The target is an HTH MerR-type domain-containing protein, named for a helix-turn-helix DNA-binding fold. The binder is an antibody Fv.

Target sequence: MLSIGTLARRTRTKVQTIRYYEQIGLMPEPGRTAGGQRRYGDAELGRLAFIRHARELGFSLGAIRELLHLSDTPERSCAEVDAVAQRQLREVEARIDRLQALRVELQRMISECSADRVAHCRILEVLRDHDECLADHDGPRV

Starting Fv: VH: QVQLVQSGAEVKKPGASVKVSCKASGYTFTDYWINWVRQAPGQGLEWMGEIDPGDGDTYYDEKFQGRVTMTRDTSISTAYMELSRLRSDDTAVYYCARSKFFFDPSFDYWGQGTTVTVSS VL: DIQMTQSPSFLSASVGDRVTITCRASQSISDDLAWYQQKPEKAPKRLIYKADNLASGVPSRFSGSGSGTEFTLTISSLQPEDFATYYCQQYLSDTITFGQGTKLEIK

Computed backbone of the complex, before any changes:
């Protein structure tokens, strides 16, 4: 069983944030020792890992609460969980598509540069001048 | 190819300090703990403490409180362990080792070790 | 601190033998235990984590078992390269501790 300080270090989550999650019901109340000290186990590690992973995927705290509630009651329908996951998947896929379009545009810019015309290549100009941003930004849609 | 490469062997006199470096490569330095472990000649492994390279937070074994300082430089992916007021029984091989956050903080990769000899 | 006691401290065995090394914790550590192999003048190498998970690249003749206070490392058929010192490690508590080691030598 872990102390709250150890749980915070192992999860890279501040003690204050763990207590906040307990206050709002995102984390359940922990077990206590005979001396009244909060004690945490693998269940709390797993729950914090889930919360952090879901936040990284872009889920709101409200969505995370719903996912945890559905997980806590496994006989509940998976349709709600699926709907939230499908929305997030579509957002991820759209993000991937935009990055692929950027990749194509960067490849086009590189292929349009020639060794004899290095001075005309915007990307190479920016890389040559470390202290400057690309001034005109009229390049690819991104 | 995760790698932890430590600084070379040191010979020190009692009362001096030693600073051992551990350079990480092949992974995101700030995503893993760095632990320090020593091994006296013919003896077992002794954990000294850990540092979170992300924010520099440290946790030391009680035996070394007040004598050990662990730091890092994220710009060169390097962790440091400094041990002060050296005694002859600090003669040991000093290792750095990486561990994950969360469920499994066992030590998956180790540096090659740094021999520190403390003699008069 | 959680004390980790290994037994035996020293073990002599022949190639092909099945060997068992035991690690006992002074209080329950759930499954927060790892096993390491150390050859002379080398850094330790992780064999087992979370009591019974084989680390990547470790031969399947190594296995771990146990939970709570008693843990076992087993080598099912000893090979010449397995003669080394073995350490258990607990990582449940704030302070990490190792067993004293088990030296495995050729008979």
């Amino acid at each position: 069983m872990l102390s709250i300080g150890t749980l915070a270090r192992r999860t890279r989550t501040k003690v204050q944030t763990i207590r906040y999650y307990e206050q709002i019901g995102l984390m359940p109340e922990p077990g206590r020792t005979a001396g009244g000290q909060r004690r945490y186990g693998d269940a709390e590690l797993g729950r914090l890992a889930f919360i952090r992973h879901a936040r990284e995927l872009g889920f709101s705290l409200g969505a995370i609460r719903e996912l945890l509630h559905l997980s806590d009651t496994p006989e509940r329908s998976c349709a709600e969980v699926d709907a939230v996951a499908q929305r997030q998947l579509r957002e991820v896929e759209a993000r991937i598509d935009r990055l692929q379009a950027l990749r194509v545009e960067l490849q086009r810019m590189i292929s349009e540069c020639s060794a004899d015309r290095v001075a005309h290549c915007r990307i190479l100009e920016v890389l040559r001048d470390h202290d400057e941003c690309l001034a005109d930004h009229d390049g690819p849609r991104v | 190819q995760v790698q932890l490469v430590q600084s070379g062997a040191e010979v020190k006199k009692p009362g001096a300090s030693v600073k051992v470096s551990c350079k990480a490569s092949g992974y995101t330095f700030t995503d893993y703990w760095i632990n320090w472990v020593r091994q006296a000649p013919g003896q077992g492994l002794e954990w000294m403490g850990e540092i979170d390279p992300g924010d520099g937070d440290t946790y030391y074994d009680e035996k070394f409180q007040g004598r050990v300082t662990m730091t890092r430089d994220t710009s060169i992916s390097t962790a440091y362990m400094e041990l002060s007021r050296l005694r002859s029984d600090d003669t040991a091989v000093y290792y750095c080792a990486r561990s994950k956050f969360f469920f499994d903080p066992s030590f998956d990769y180790w540096g090659q070790g740094t021999t520190v000899t403390v003699s008069s | 601190d959680i004390q980790m006691t290994q037994s035996p401290s020293f073990l002599s065995a022949s190639v092909g033998d099945r060997v068992t090394i035991t690690c006992r914790a002074s209080q329950s550590i759930s499954d927060d235990l790892a096993w390491y192999q150390q050859k002379p003048e080398k850094a330790p190498k992780r064999l087992i984590y979370k009591a019974d998970n084989l680390a990547s690249g470790v031969p399947s003749r190594f296995s771990g078992s146990g939970s709570g206070t008693e843990f076992t490392l087993t080598i099912s058929s000893l090979q010449p390269e397995d003669f080394a010192t073995y350490y258990c490690q607990q990582y449940l508590s704030d302070t990490i501790t190792f067993g004293q080691g088990t030296k495995l030598e050729i008979k």

The site combines helical residues (Thr6, Arg9, Arg10, Asp42, Leu45, Gly46, Ala49) with loop residues (Met1, Leu2, Ser3, Arg12). Binder residues are marked VH or VL, unmarked residues belong to the target, and numbering is sequential along each chain. All structures and binding effects here are computed, not measured.

## Step 1: VH F102R and VL L92I

VH Phe102 hydrogen-bonds to Arg10 through its backbone and rests against Thr11, Ala49 and Arg52, while VL Leu92 grazes Met1, Leu2 and Arg10. The variant is a poorer predicted binder, so the start remains the running best. No reliable pose emerges, though an added arginine may be unwelcome beside Arg10 and Arg52.

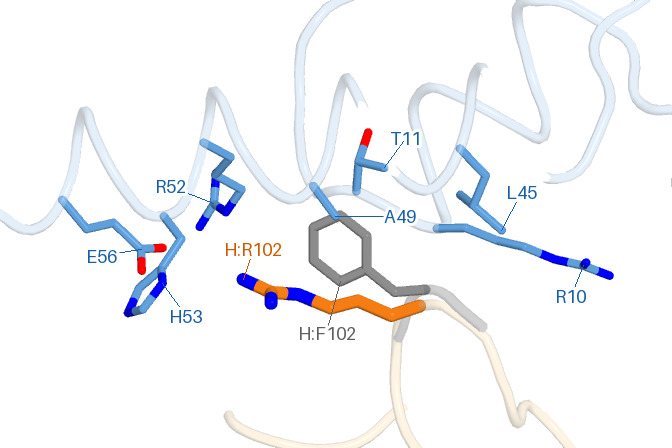
VH F102R near Arg10, Ala49 and Arg52, with the old side chain gray, the new one orange and target residues blue. In every panel, a dashed line is a polar contact in that particular model; the discussion ignores those that don't recur across predictions.

## Step 2: VH E50Y, F101Y and F107M

VH Glu50 forms a salt bridge with Arg9, VH Phe101 lies against Arg10 and Arg12, and VH Phe107 has no stable target contact. The edits bring a predicted gain and enter the running best. VH Tyr50 packs against and hydrogen-bonds to Arg9, VH Tyr101 adds hydrogen bonds to Arg12 and, through its backbone, Arg10, and VH Met107 remains uninvolved. Tyrosine probably suits arginines by offering both a flat ring and a hydroxyl.

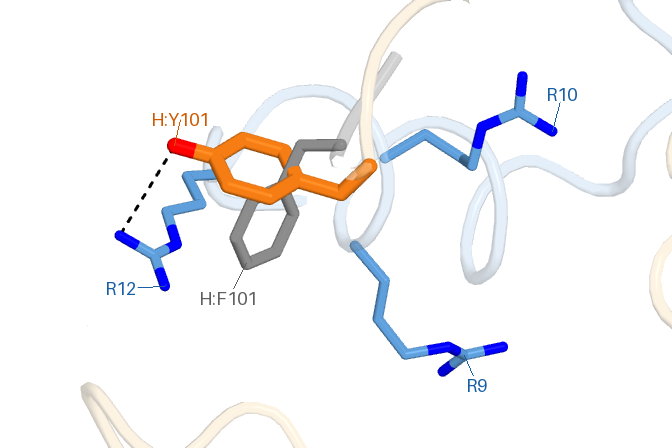
VH F101Y beside Arg9, Arg10 and Arg12.

## Step 3: VH Y50E and Y101F

The tyrosines contacting the three arginines revert, while VH Met107 stays. A predicted loss follows, and the running best stands. The Arg9 salt bridge returns and other residues gain bonds to Arg10, but VH Phe101 only packs. At least one tyrosine therefore appears to matter.

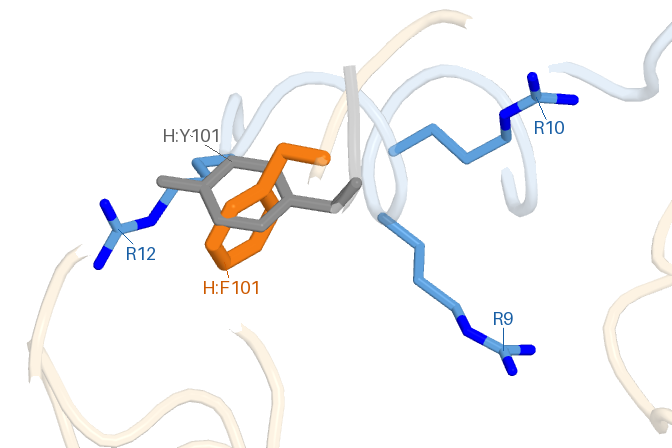
VH Y101F beside Arg9, Arg10 and Arg12.

## Step 4: VH P105L and VL L92G

VH Pro105 rests on Arg10, and VL Leu92 only brushes the target. This better predicted binder becomes the running best. VH Leu105 still packs against Arg10, and VL Gly92 forms a backbone-to-backbone hydrogen bond with Met1, although VH Tyr50 loses its hold on Arg9. Glycine may let the loop approach more closely, but neither edit is tested alone.

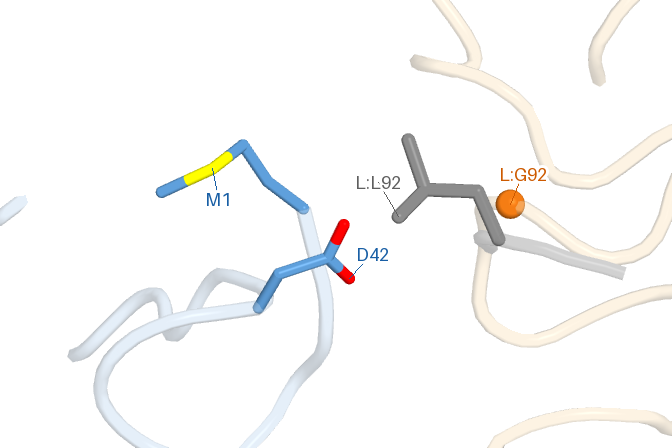
VL L92G with Met1 and Asp42.

## Step 5: VH Y101Q and F103S

VH Tyr101 lies against Arg10 and Arg12, and VH Phe103 covers Leu45 and Gly46. The predicted loss is large, and both edits are dropped. VH Gln101 merely skims the arginines, and VH Ser103 hardly reaches Leu45. These polar side chains probably cannot replace the packing surface of two rings.

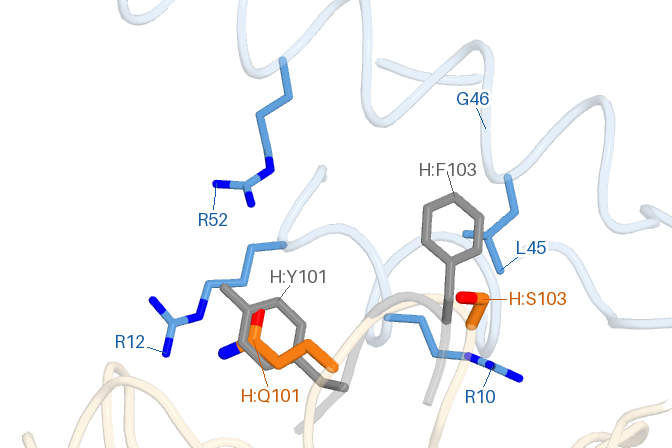
VH Y101Q and F103S with Arg10, Arg12, Leu45 and Gly46.

## Step 6: VH W33F and F102T

VH Trp33 packs against Arg9 and Arg10, and VH Phe102 against Arg10, Thr11 and Ala49. The pair yields a predicted gain and is carried forward. VH Phe33 only grazes Arg9. VH Thr102 keeps a backbone hydrogen bond to Arg10, adds one from its hydroxyl to that residue's backbone, and touches Leu45. Its smaller size may also make room for VH Phe103, which now reaches Ala49, though the edits' contributions cannot be separated.

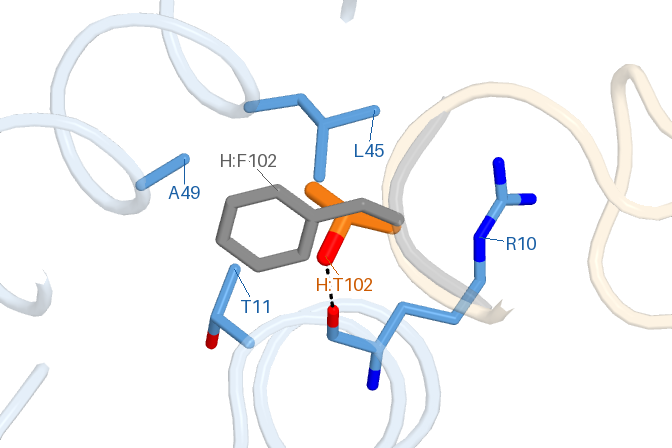
VH F102T with Arg10, Thr11, Leu45 and Ala49.

## Step 7: VH Y59F and T102A, VL S30F

VH Tyr59 rests on Arg9, VH Thr102 engages Arg10 and Leu45, and VL Ser30 hydrogen-bonds to Asp42. The variant is a far poorer predicted binder and is set aside. VH Phe59 keeps its packing, but VH Ala102 retains only a backbone bond with Arg10, and VL Phe30 lies against Met1 and Asp42 without a hydrogen bond. Losing two bonding hydroxyls is a plausible cause.

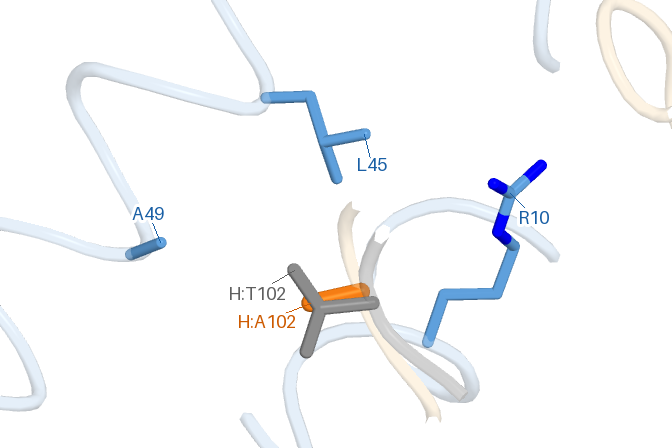
VH T102A with Arg10, Leu45 and Ala49.

## Step 8: VH Y50E and L105G, VL G92W

VH Tyr50 now only skims Thr6, Arg9 and Arg10, while VH Leu105 packs against Arg10 and VL Gly92 bonds to Met1. A large predicted loss leaves the running best unchanged. No dependable pose shows why, but glycine removes a packing side chain and tryptophan may crowd Met1.

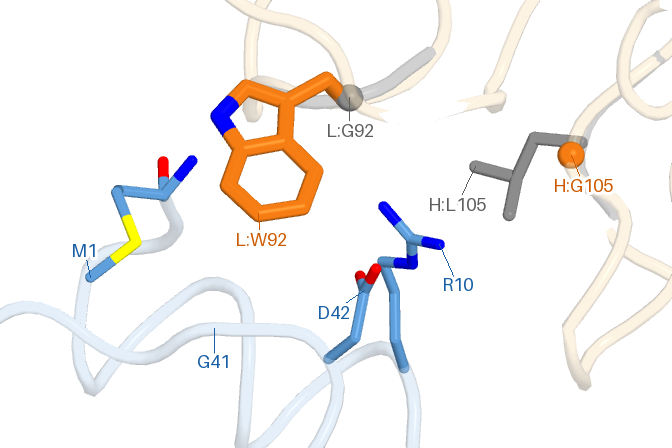
VL G92W and VH L105G laid onto the earlier design's pose, near Met1, Arg10 and Asp42.

## Step 9: VH D31I, Y101L and T102I

VH Asp31 grazes Arg12, while VH Tyr101 and VH Thr102 both hydrogen-bond to Arg10. The result is a poorer predicted binder and is not kept. VH Ile31 stays peripheral, VH Leu101 packs against Arg12, and VH Ile102 meets Arg10 and Leu45. Neither of the last two hydrogen-bonds to Arg10, which probably outweighs contacts gained elsewhere.

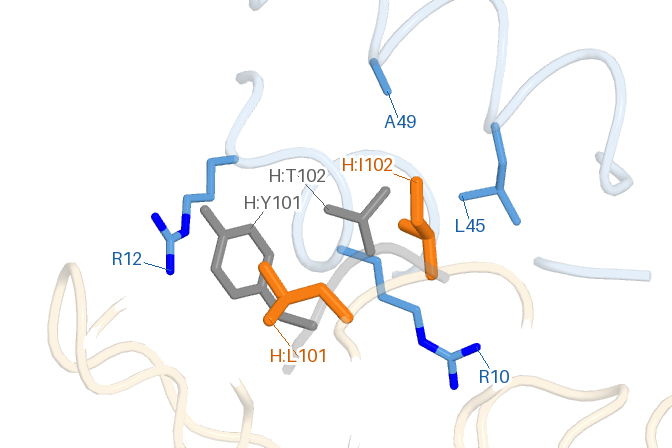
VH T102I and Y101L with Arg10, Arg12 and Leu45.

## Step 10: VH F103I and VL S93Y

VH Phe103 spans Leu45, Gly46 and Ala49, whereas VL Ser93 brushes Met1, Leu2 and Arg10. The edits give a predicted loss and are discarded. VL Tyr93 gains packing against Met1, but VH Ile103 makes only glancing contact. A branched side chain likely covers this shallow helical surface less well than a ring.

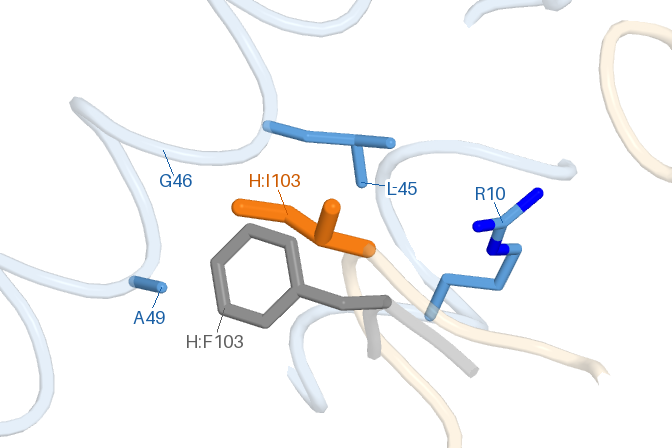
VH F103I with Leu45, Gly46 and Ala49.

## Step 11: VH Y101F and L105Y, VL G92R

VH Tyr101 and VH Leu105 both lie against Arg10, and VL Gly92 bonds to Met1. Replacing them makes a far poorer predicted binder, so the running best holds. The pose is too uncertain to assign contacts, though extra bulk at VH 105 or VL 92 could obstruct a close approach.

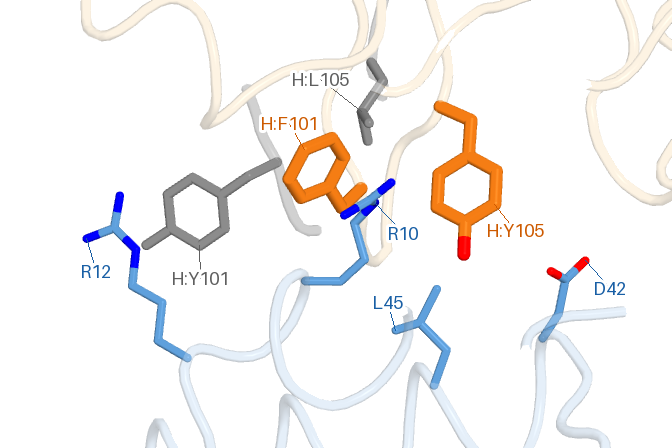
VH Y101F and L105Y with Arg10, Arg12, Asp42 and Leu45.

## Step 12: VH L105K and VL Y91I

Both original residues engage Arg10, VH Leu105 by packing and VL Tyr91 through a backbone hydrogen bond. The predicted loss is large, and neither edit is retained. The variant cannot be placed reliably. Lysine may repel Arg10, and isoleucine could shift the VL backbone.

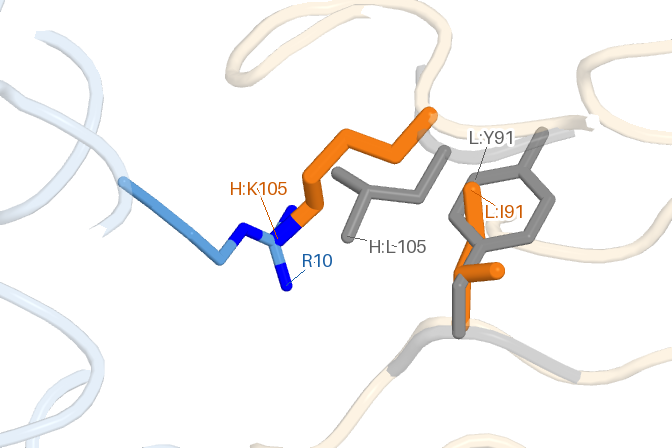
VH L105K and VL Y91I laid onto the earlier design's pose, beside Arg10.

## Step 13: VH T102M and L105Y, VL D94P

VH Thr102 and VH Leu105 contact Arg10, and VL Asp94 hydrogen-bonds to Ser3 and Thr6. This far poorer predicted binder is dropped. Its contacts are unresolved, but methionine and proline lack the hydroxyl and carboxylate that made hydrogen bonds, which may explain the result.

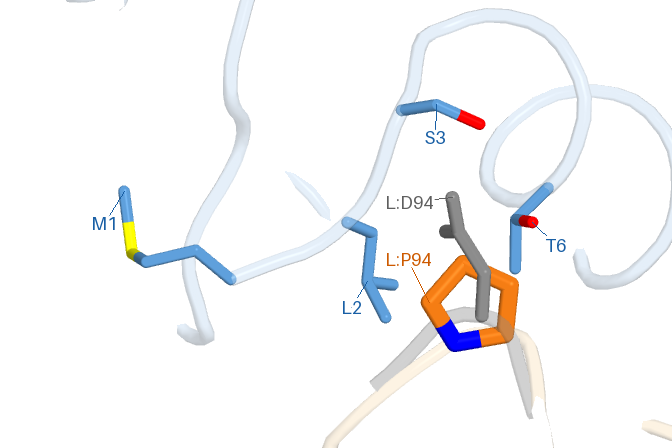
VL D94P laid onto the earlier design's pose, near Leu2, Ser3 and Thr6.

## Step 14: VH Y101P and T102G

VH Tyr101 covers Arg10 and Arg12, and VH Thr102 links Arg10 with Leu45. The outcome is a predicted loss, leaving the running best in place. VH Gly102 makes backbone bonds to Arg10, but VH Pro101 scarcely meets the arginines and VH Phe103 loses Ala49. Backbone bonding alone seems unable to replace the side-chain contacts.

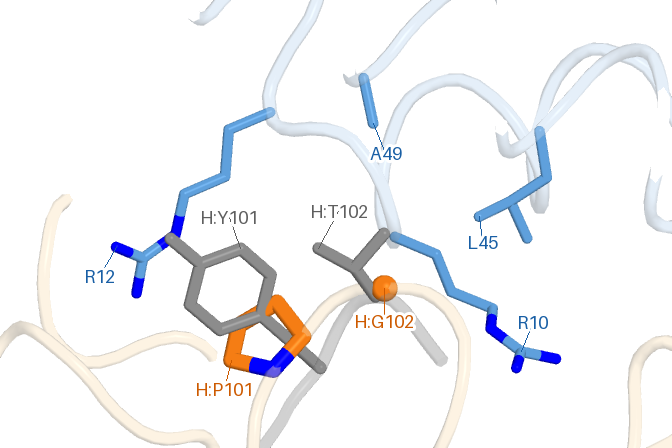
VH T102G and Y101P with Arg10, Arg12, Leu45 and Ala49.

## Step 15: VH Y50E, VL S30D and D94G

VH Tyr50 touches the site lightly, VL Ser30 bonds to Asp42, and VL Asp94 holds Ser3 and Thr6. The edits cause a large predicted loss and are not adopted. No trustworthy pose results, but VL Asp30 probably repels Asp42, and glycine has no side chain to offer Ser3 or Thr6.

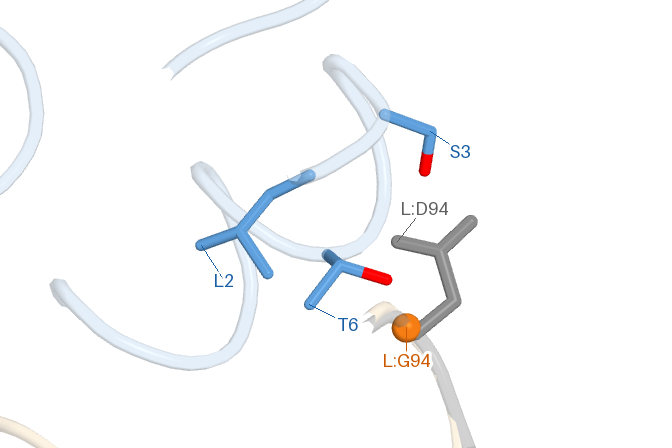
VL D94G laid onto the earlier design's pose, near Leu2, Ser3 and Thr6.

## The final design

The best design overall comes from step 6 and carries VH W33F, E50Y, F101Y, F102T, P105L and F107M with VL L92G. It is a far better predicted binder than the start, and its interface is modelled with moderate confidence.

Final Fv: VH: QVQLVQSGAEVKKPGASVKVSCKASGYTFTDYFINWVRQAPGQGLEWMGYIDPGDGDTYYDEKFQGRVTMTRDTSISTAYMELSRLRSDDTAVYYCARSKYTFDLSMDYWGQGTTVTVSS VL: DIQMTQSPSFLSASVGDRVTITCRASQSISDDLAWYQQKPEKAPKRLIYKADNLASGVPSRFSGSGSGTEFTLTISSLQPEDFATYYCQQYGSDTITFGQGTKLEIK

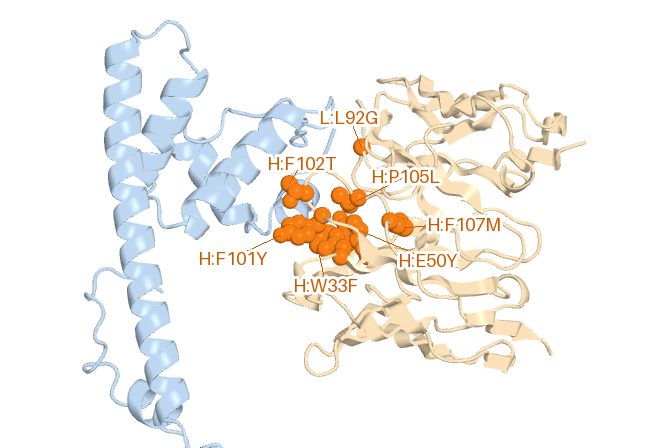
The final complex, with the target pale blue, the binder pale orange and side chains that differ from the start as orange spheres.

## What the predictions favor

Every step combines edits, so preferences at single positions are inferences. The predictions favor a third VH loop that surrounds Arg10 and covers the neighboring helix. That means tyrosine at VH 101 against Arg10 and Arg12, a small hydrogen-bonding threonine at VH 102, an aromatic ring at VH 103 over Leu45, Gly46 and Ala49, and a medium-sized aliphatic side chain at VH 105. Alongside, VH Asp52 pairs with Arg12 and VH Tyr59 lies against Arg9.

On VL, they favor glycine at 92 beside Met1, aspartate at 94 for Ser3 and Thr6, and a neutral hydrogen-bond donor at 30 for Asp42. They disfavor positive charge at VH 102 or 105, more negative charge near Asp42, bulk at VL 92, and removal of the rings at VH 101 and 103.